User: How does a nanobody grip a site that combines charged helices with exposed backbone and a proline-containing loop? The target is a BlaI/MecI/CopY family transcriptional regulator from Eubacteriales.

Target: MKGTVMSESELSFARIVWENAPLPSGELVTRCNEELGWKKPTTYTVLRNLCQAGIFENKQAMVSVLVSEEDYLARESEQIVNERFGGSISHFVTAFATKTKLDKEQIQALQDFIDHCEE

Starting nanobody: QVQLVESGGGMVQPGGSLRLSCAASGFTFSSNGASWVRRAPGKGPEWVSTIGRRGSSKSYADSVKGRFTISRDNAKNTLYLQMNSLKPEDTALYYCATYSYVGYKATFHWGQGTQVTVSS

The predicted pose of the binder on its target:
């Protein structure tokens, strides 16, 4: 679904919802104030926008999740690779590694993933 | 088959304590936050407490703050509510609630509830 890529601000909000849902929207306002410094109108505006985008649902002041964090990240990753790297995973990884040398933990994580997919 | 089974209710005197449990099965319990909700006789549902999916983030209704503690054990797929300093006003049927996904839609799940009765 095009238009599901969140801004950094929206993603910060979404992480709070993914962690804590289901919860009352009033409690969400409190948490966004504590964690992000947001005031109530900002929180409700973002919540409304993400509900309209089909990411979250707010019914009777209870907020729940329609698109999981894992599913969102998978969609975002696919979109980046398709739009910026012609669908090439190897091109994406090569471009990332050209500027920033992968540390040992990053290399091991990639190796573990490859081993899991082949087995 | 999604299942939520509450237990630990009973009769207790004012000032007493109870610990409620909710056993979850049929879905990935650890993926989502979870809540306790109660329904007193003749009243609609009232939210009591919510715990985040990792168990570190907790919130409570004003009426129970300082008296109730929510917790979870994701290895056992179980949600808990420790209720201390119980009052007659806490008398209610207590439900755990969470959601799972069916396609792109969240579906709320509720247990049968466990009765808590605080009699003076």
């Amino acid at each position: 679904m095009k238009g599901t890529v969140m801004s950094e601000s929206e993603l910060s909000f979404a992480r709070i919802v993914w962690e804590n849902a289901p919860l009352p929207s009033g409690e969400l306002v409190t948490r966004c104030n504590e964690e992000l410094g947001w005031k109530k109108p900002t929180t409700y505006t973002v919540l409304r926008n993400l509900c309209q985008a089909g990411i979250f649902e707010n019914k009777q002041a209870m907020v729940s999740v329609l698109v999981s964090e894992e599913d969102y990240l998978a969609r975002e990753s696919e979109q980046i690779v398709n739009e910026r790297f012609g669908g090439s995973i190897s091109h994406f990884v090569t471009a990332f590694a050209t500027k920033t040398k992968l540390d040992k933990e990053q290399i091991q994580a990639l190796q573990d993933f490859i081993d899991h997919c082949e087995e | 088959q999604v299942q939520l089974v509450e237990s630990g209710g009973g009769m207790v005197q004012p000032g007493g304590s109870l610990r409620l449990s909710c056993a979850a099965s049929g879905f990935t319990f650890s993926s989502n936050g979870a809540s306790w909700v109660r329904r007193a006789p003749g009243k609609g549902p009232e939210w009591v407490s919510t715990i985040g999916r990792r168990g570190s983030s907790k919130s409570y209704a004003d009426s129970v703050k300082g008296r109730f503690t929510i917790s979870r054990d994701n290895a056992k797929n179980t949600l808990y509510l420790q209720m201390n300093s119980l009052k007659p006003e806490d008398t209610a049927l207590y439900y755990c609630a969470t959601y799972s996904y069916v396609g792109y839609k969240a579906t709320f799940h509720w247990g049968q509830g466990t009765q808590v009765t605080v009699s003076s």

Reply: It has to match charge, hydrogen bonding and shape together. Every structure and binding effect here is computed rather than measured. Numbering runs sequentially along each chain, not by an antibody scheme.

Initially, the binder's CDR1 hydrogen-bonds to the backbone of target A21 and P22. CDR2 forms salt bridges with target E19 and E69, while CDR3 rests aromatic rings against target A21, P22, V65 and S68.

User: Is the variant with S35->D and Y99->L a better binder than the starting design?

Reply: No, it is predicted to be far poorer. Binder S35 in CDR1 hydrogen-bonds to the backbone of target P22, and Y99 in CDR3 lies against target A21, P22 and V65. The variant has no reliable placement. A charged aspartate may be a poor substitute for the hydroxyl, but either mutation could be responsible.

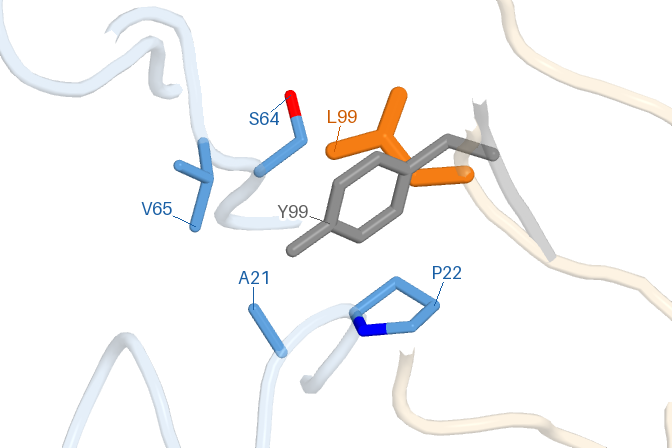
Y99->L overlaid on the earlier pose near target A21, P22 and V65, with the old side chain gray, the new one orange and target residues blue. Throughout, dashed lines are the polar contacts of just the one model drawn; some don't hold up in repeat predictions, and the text doesn't count them.

User: With A106->G, would the binder hold the target more firmly?

Reply: Yes, more firmly in the prediction, so this becomes the current lead. In CDR3, alanine only grazes target V65 and L66, whereas glycine makes a backbone-to-backbone hydrogen bond with L66. Removing the methyl group probably gives the main chain the room or flexibility to pair.

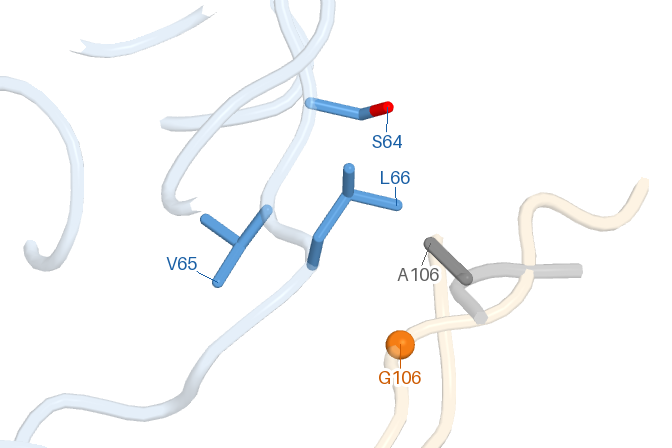
A106->G beside target S64, V65 and L66.

User: Is Y104->N with G106->W a downgrade from the current lead?

Reply: Yes, a large predicted downgrade. In the lead's CDR3, Y104 rests on target D71 and G106 bonds to target L66; the variant's placement is uncertain. Tryptophan plausibly obstructs the close backbone approach, though its effect is not separated from that of Y104->N.

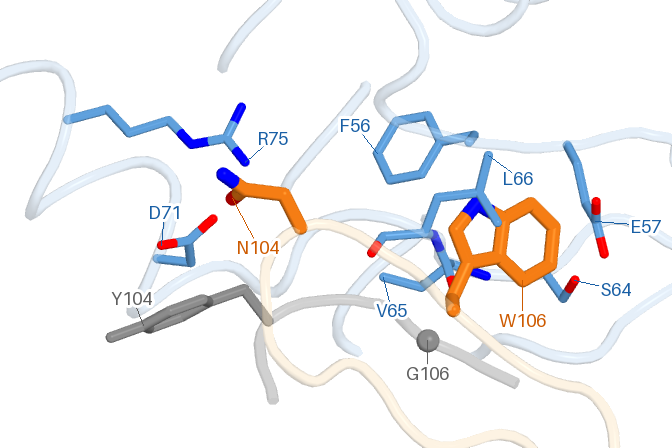
G106->W and Y104->N overlaid on the earlier pose near target V65, L66 and D71.

User: Is F108->L likely to gain or lose affinity?

Reply: Likely neither; predicted affinity holds, and the lead keeps F108. Both side chains at this CDR3 position sit against target P22, suggesting that a nonpolar contact there does not require an aromatic ring.

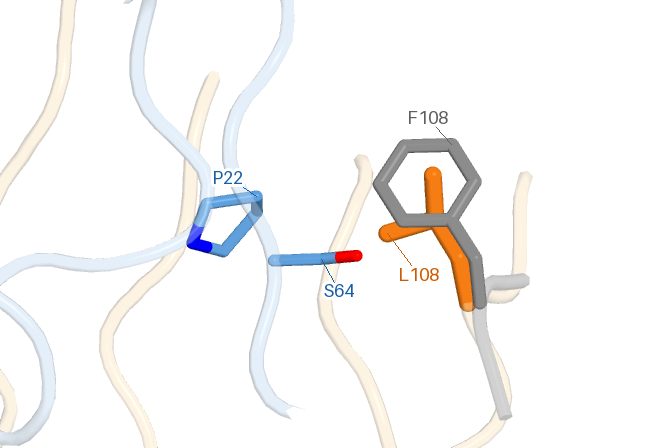
F108->L beside target P22 and S64.

User: Should S35->D with T98->A keep, gain or lose binding?

Reply: It is expected to lose binding heavily. Binder S35 bonds to the backbone of target P22, which T98 in CDR3 merely brushes. No dependable pose emerges for the variant. A second large loss involving aspartate casts suspicion on position 35 without isolating it.

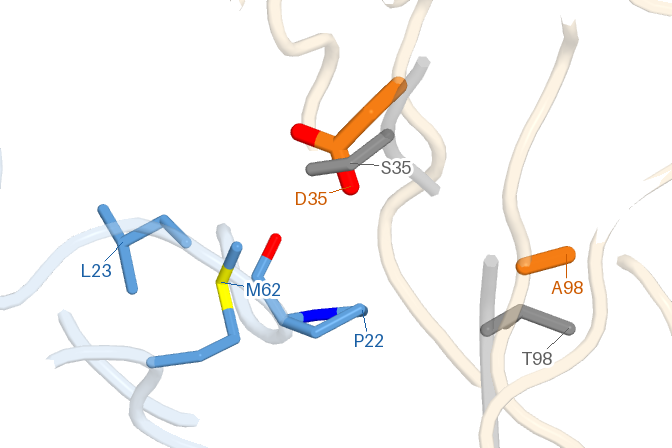
S35->D and T98->A near target P22, L23 and M62.

User: Does G33->A with R54->S make a better binder?

Reply: No, a much poorer one by prediction, with no trustworthy pose. In the lead, G33 in CDR1 pairs backbones with target A21, and R54 in CDR2 gives target E19 a backbone hydrogen bond and a salt bridge. An added methyl may crowd the first contact, and serine cannot supply the positive charge. Either could matter.

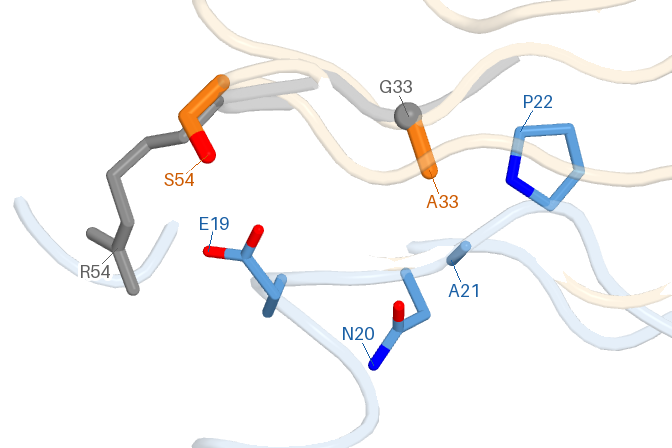
G33->A and R54->S overlaid on the earlier pose near target E19, N20, A21 and P22.

User: Would S35->G with Y104->H give a firmer hold?

Reply: No, the modelled hold is far weaker. Binder S35 bonds to target P22 and binder Y104 leans on target D71, but their replacements cannot be placed with confidence. Glycine has no hydroxyl to offer the P22 backbone, a plausible cause, although histidine may contribute.

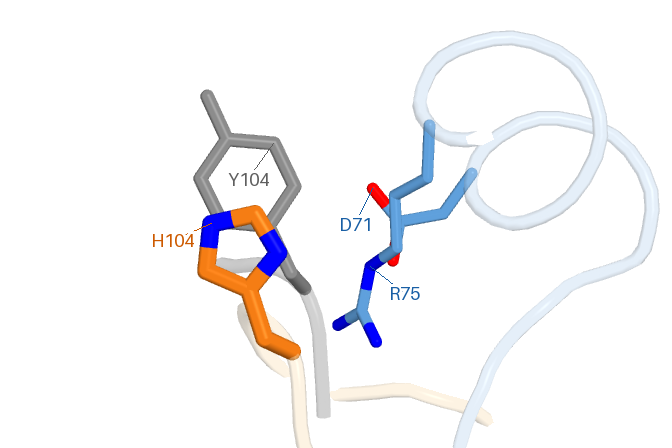
Y104->H overlaid on the earlier pose near target D71 and R75.

User: Should G52->S with Y99->N count as a downgrade?

Reply: No, it is a predicted upgrade, and both mutations join the current lead. In CDR2, G52 hardly reaches target E19 and N20, while serine fits against both. In CDR3, N99 gives up tyrosine's contacts with target A21 and P22, but stays against V65 and hydrogen-bonds to its backbone.

Two hydrogen bonds disappear elsewhere, from binder T50 to target P22 and from binder S57 to target N20. The new contacts apparently outweigh them, though neither mutation can take sole credit.

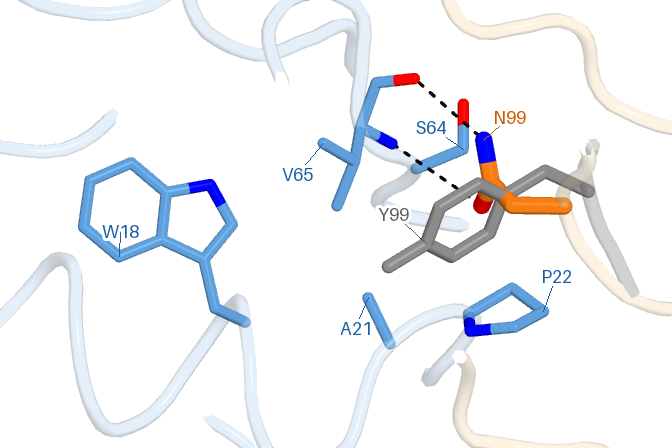
Y99->N among target A21, P22, S64 and V65.

User: Is affinity likely to rise or fall with T98->Y and K105->M?

Reply: It is predicted to fall, so the lead stands. Before and after, these CDR3 positions make only glancing contact, 98 with target P22 and 105 with target L66. The contacts do not explain the loss.

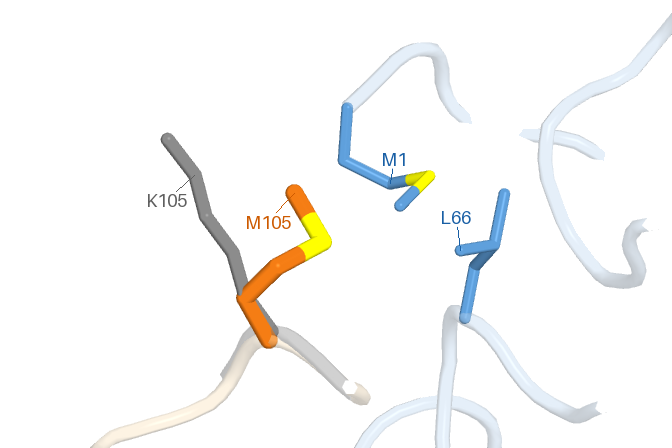
K105->M near target M1 and L66.

User: Is N32->R with S35->G expected to keep, gain or lose binding?

Reply: It is expected to lose a great deal. In the lead's CDR1, N32 skims target A21 and S35 bonds to target P22; the variant has no convincing pose. All four variants replacing S35 fare very badly, which suggests that its hydroxyl matters, although each carries a second mutation.

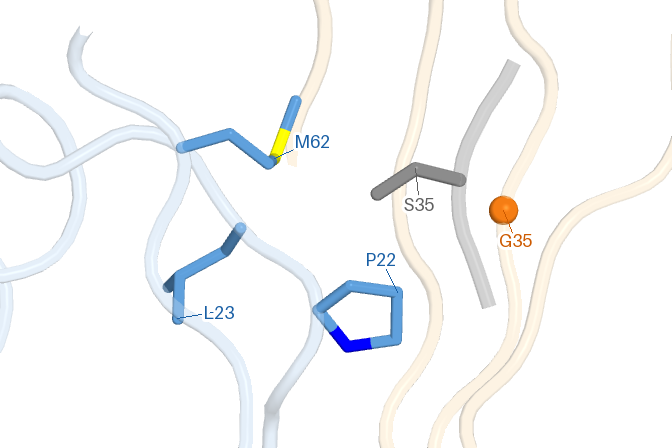
S35->G near target P22, L23 and M62.

User: Is the N99->Q version a better binder than the current lead?

Reply: No, it is computed to be far poorer. Glutamine retains asparagine's packing and backbone hydrogen bond with target V65, but binder F108 loses contact with target S64. The extra methylene may push the CDR3 loop out of position. Since this is a single mutation, the same amide on a longer side chain appears insufficient.

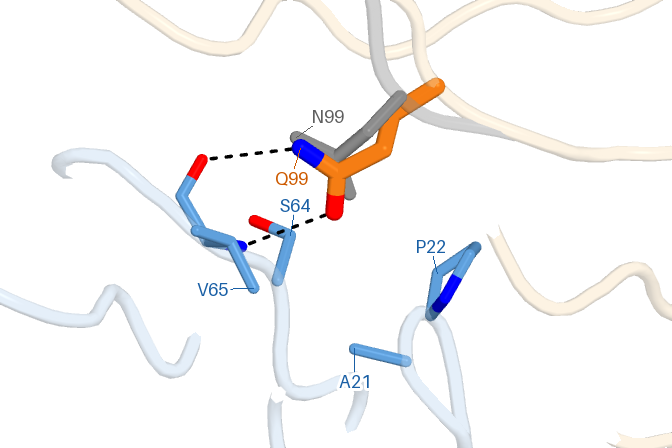
N99->Q beside target A21, P22, S64 and V65.

User: Would the binder hold on more firmly with R53->H and S59->Q?

Reply: No, much less firmly, according to the prediction. In CDR2, R53 lies against target E19, pairs with its backbone and forms salt bridges with both E19 and E69. Binder S59 hydrogen-bonds to target R31. The variant's contacts are unresolved. Histidine, shorter and mostly neutral, probably cannot span both carboxylates, but glutamine may also cost something.

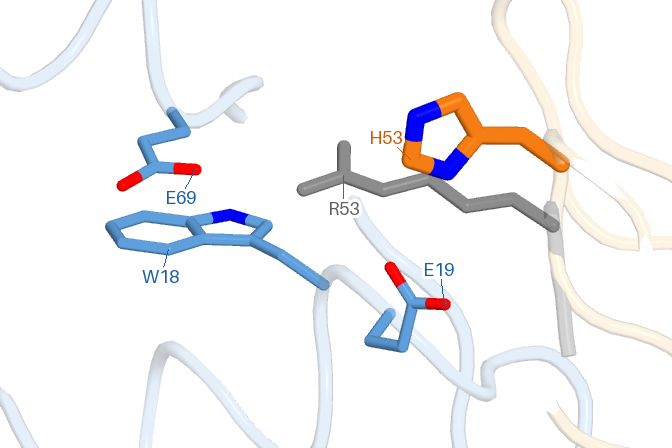
R53->H near target W18, E19 and E69.

User: Is S59->N with T107->V a downgrade?

Reply: Yes, a predicted downgrade. Binder S59 hydrogen-bonds to target R31, whereas N59 only brushes E27 and R31. Position 107 in CDR3 grazes target V65 either way. The missing bond is the likelier cause, perhaps because asparagine holds its oxygen at a different reach.

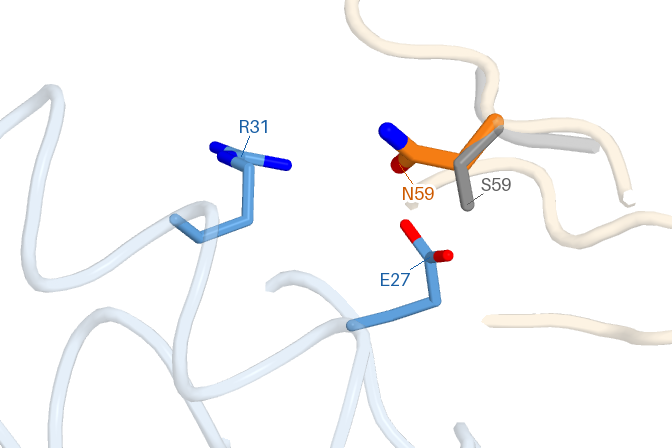
S59->N beside target E27 and R31.

User: Is Y104->G with F108->L likely to gain or lose affinity?

Reply: It is predicted to gain affinity, and both mutations enter the current lead. Binder Y104 rests on target D71, while G104 scarcely meets L66 and D71. Binder L108 preserves phenylalanine's contacts with target P22 and S64.

The contacts alone do not explain the gain. Glycine might let CDR3 settle more easily, but F108->L is neutral by itself only in an earlier lead, so the credit remains uncertain.

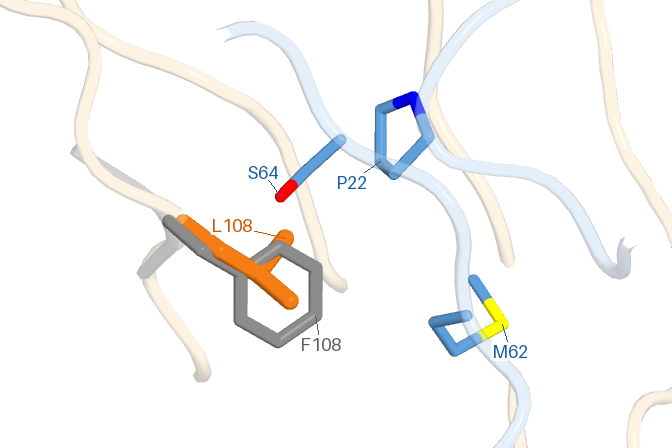
F108->L among target P22, M62 and S64.

User: Should T50->I with S56->H keep, gain or lose binding?

Reply: It is expected to lose binding. In CDR2, I50 keeps threonine's contact with target L23 and adds E27, while H56 loses serine's faint touch on target E19. Binder S35 also loses its bond to the backbone of target P22. The bulkier isoleucine may disturb that bond, though histidine's role is not excluded.

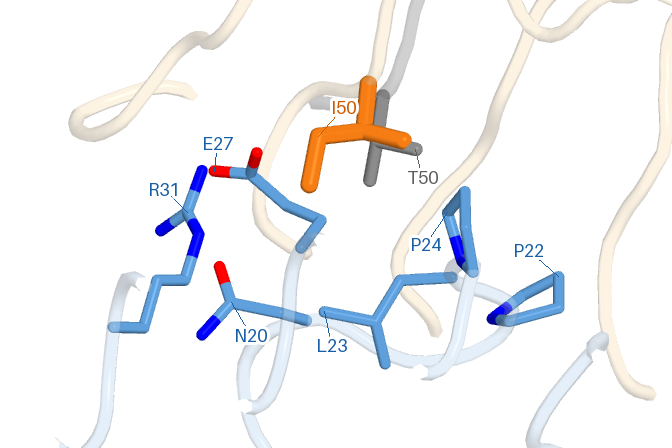
T50->I near target P22, L23 and E27.

User: Does T50->V with K58->G make a better binder?

Reply: No, the two are predicted to be on par, and the lead is unchanged. Valine, similar in size to threonine, still sits against target L23. In CDR2, K58 only skims target R31, and G58 has no stable contact. Binder S59 gains packing and a hydrogen bond with target E27, without a clear net benefit.

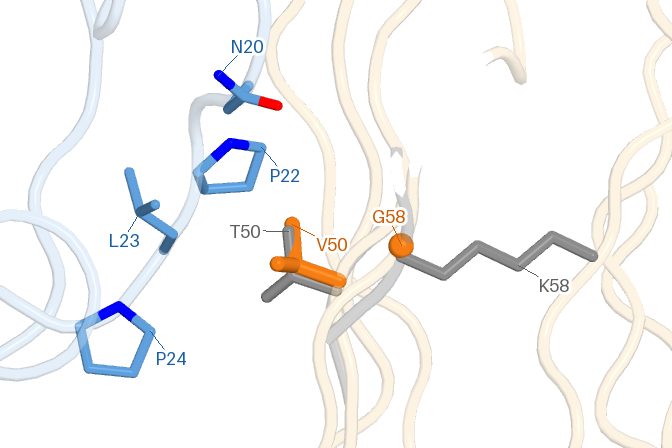
T50->V and K58->G with target N20, P22, L23 and P24.

User: Which design is best overall?

Reply: The one carrying G52->S, Y99->N, Y104->G, A106->G and F108->L. It is predicted to bind far better than the start, and its interface is modelled with confidence.

Final nanobody: QVQLVESGGGMVQPGGSLRLSCAASGFTFSSNGASWVRRAPGKGPEWVSTISRRGSSKSYADSVKGRFTISRDNAKNTLYLQMNSLKPEDTALYYCATNSYVGGKGTLHWGQGTQVTVSS

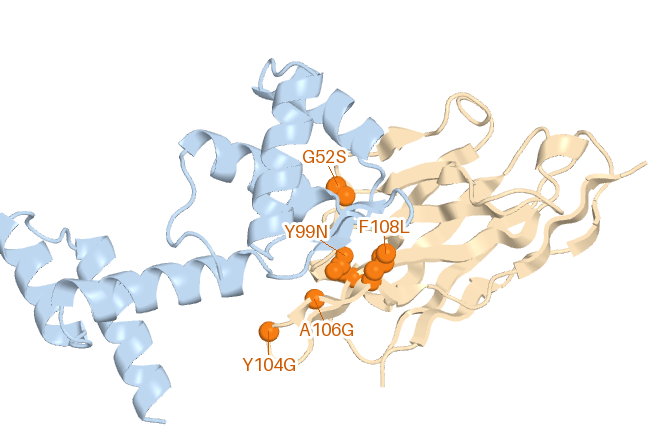
The whole final complex, with the target pale blue, the binder pale orange and side chains that differ from the start as orange spheres.

User: What does this target want from a binder?

Reply: The predictions favor small residues that hydrogen-bond to its exposed backbone: binder G33 to target A21, S35 to P22, N99 to V65 and G106 to L66. Single mutations support the choices at 99 and 106, while the case for 33 and 35 rests on paired changes.

They also favor keeping binder R53 and R54 at the acidic patch of target E19 and E69, with serines at binder 52 and 59. Binder 108 suits leucine or phenylalanine against target P22, and binder 50 suits threonine or valine against target L23. Framework W47 and W110 add packing, though neither is varied, and position 104 need not be aromatic.

The predictions argue against lengthening N99 to glutamine or adding a side chain at 106. More tentatively, they discourage replacing S35, enlarging positions 33, 50 or 59, and removing either CDR2 arginine.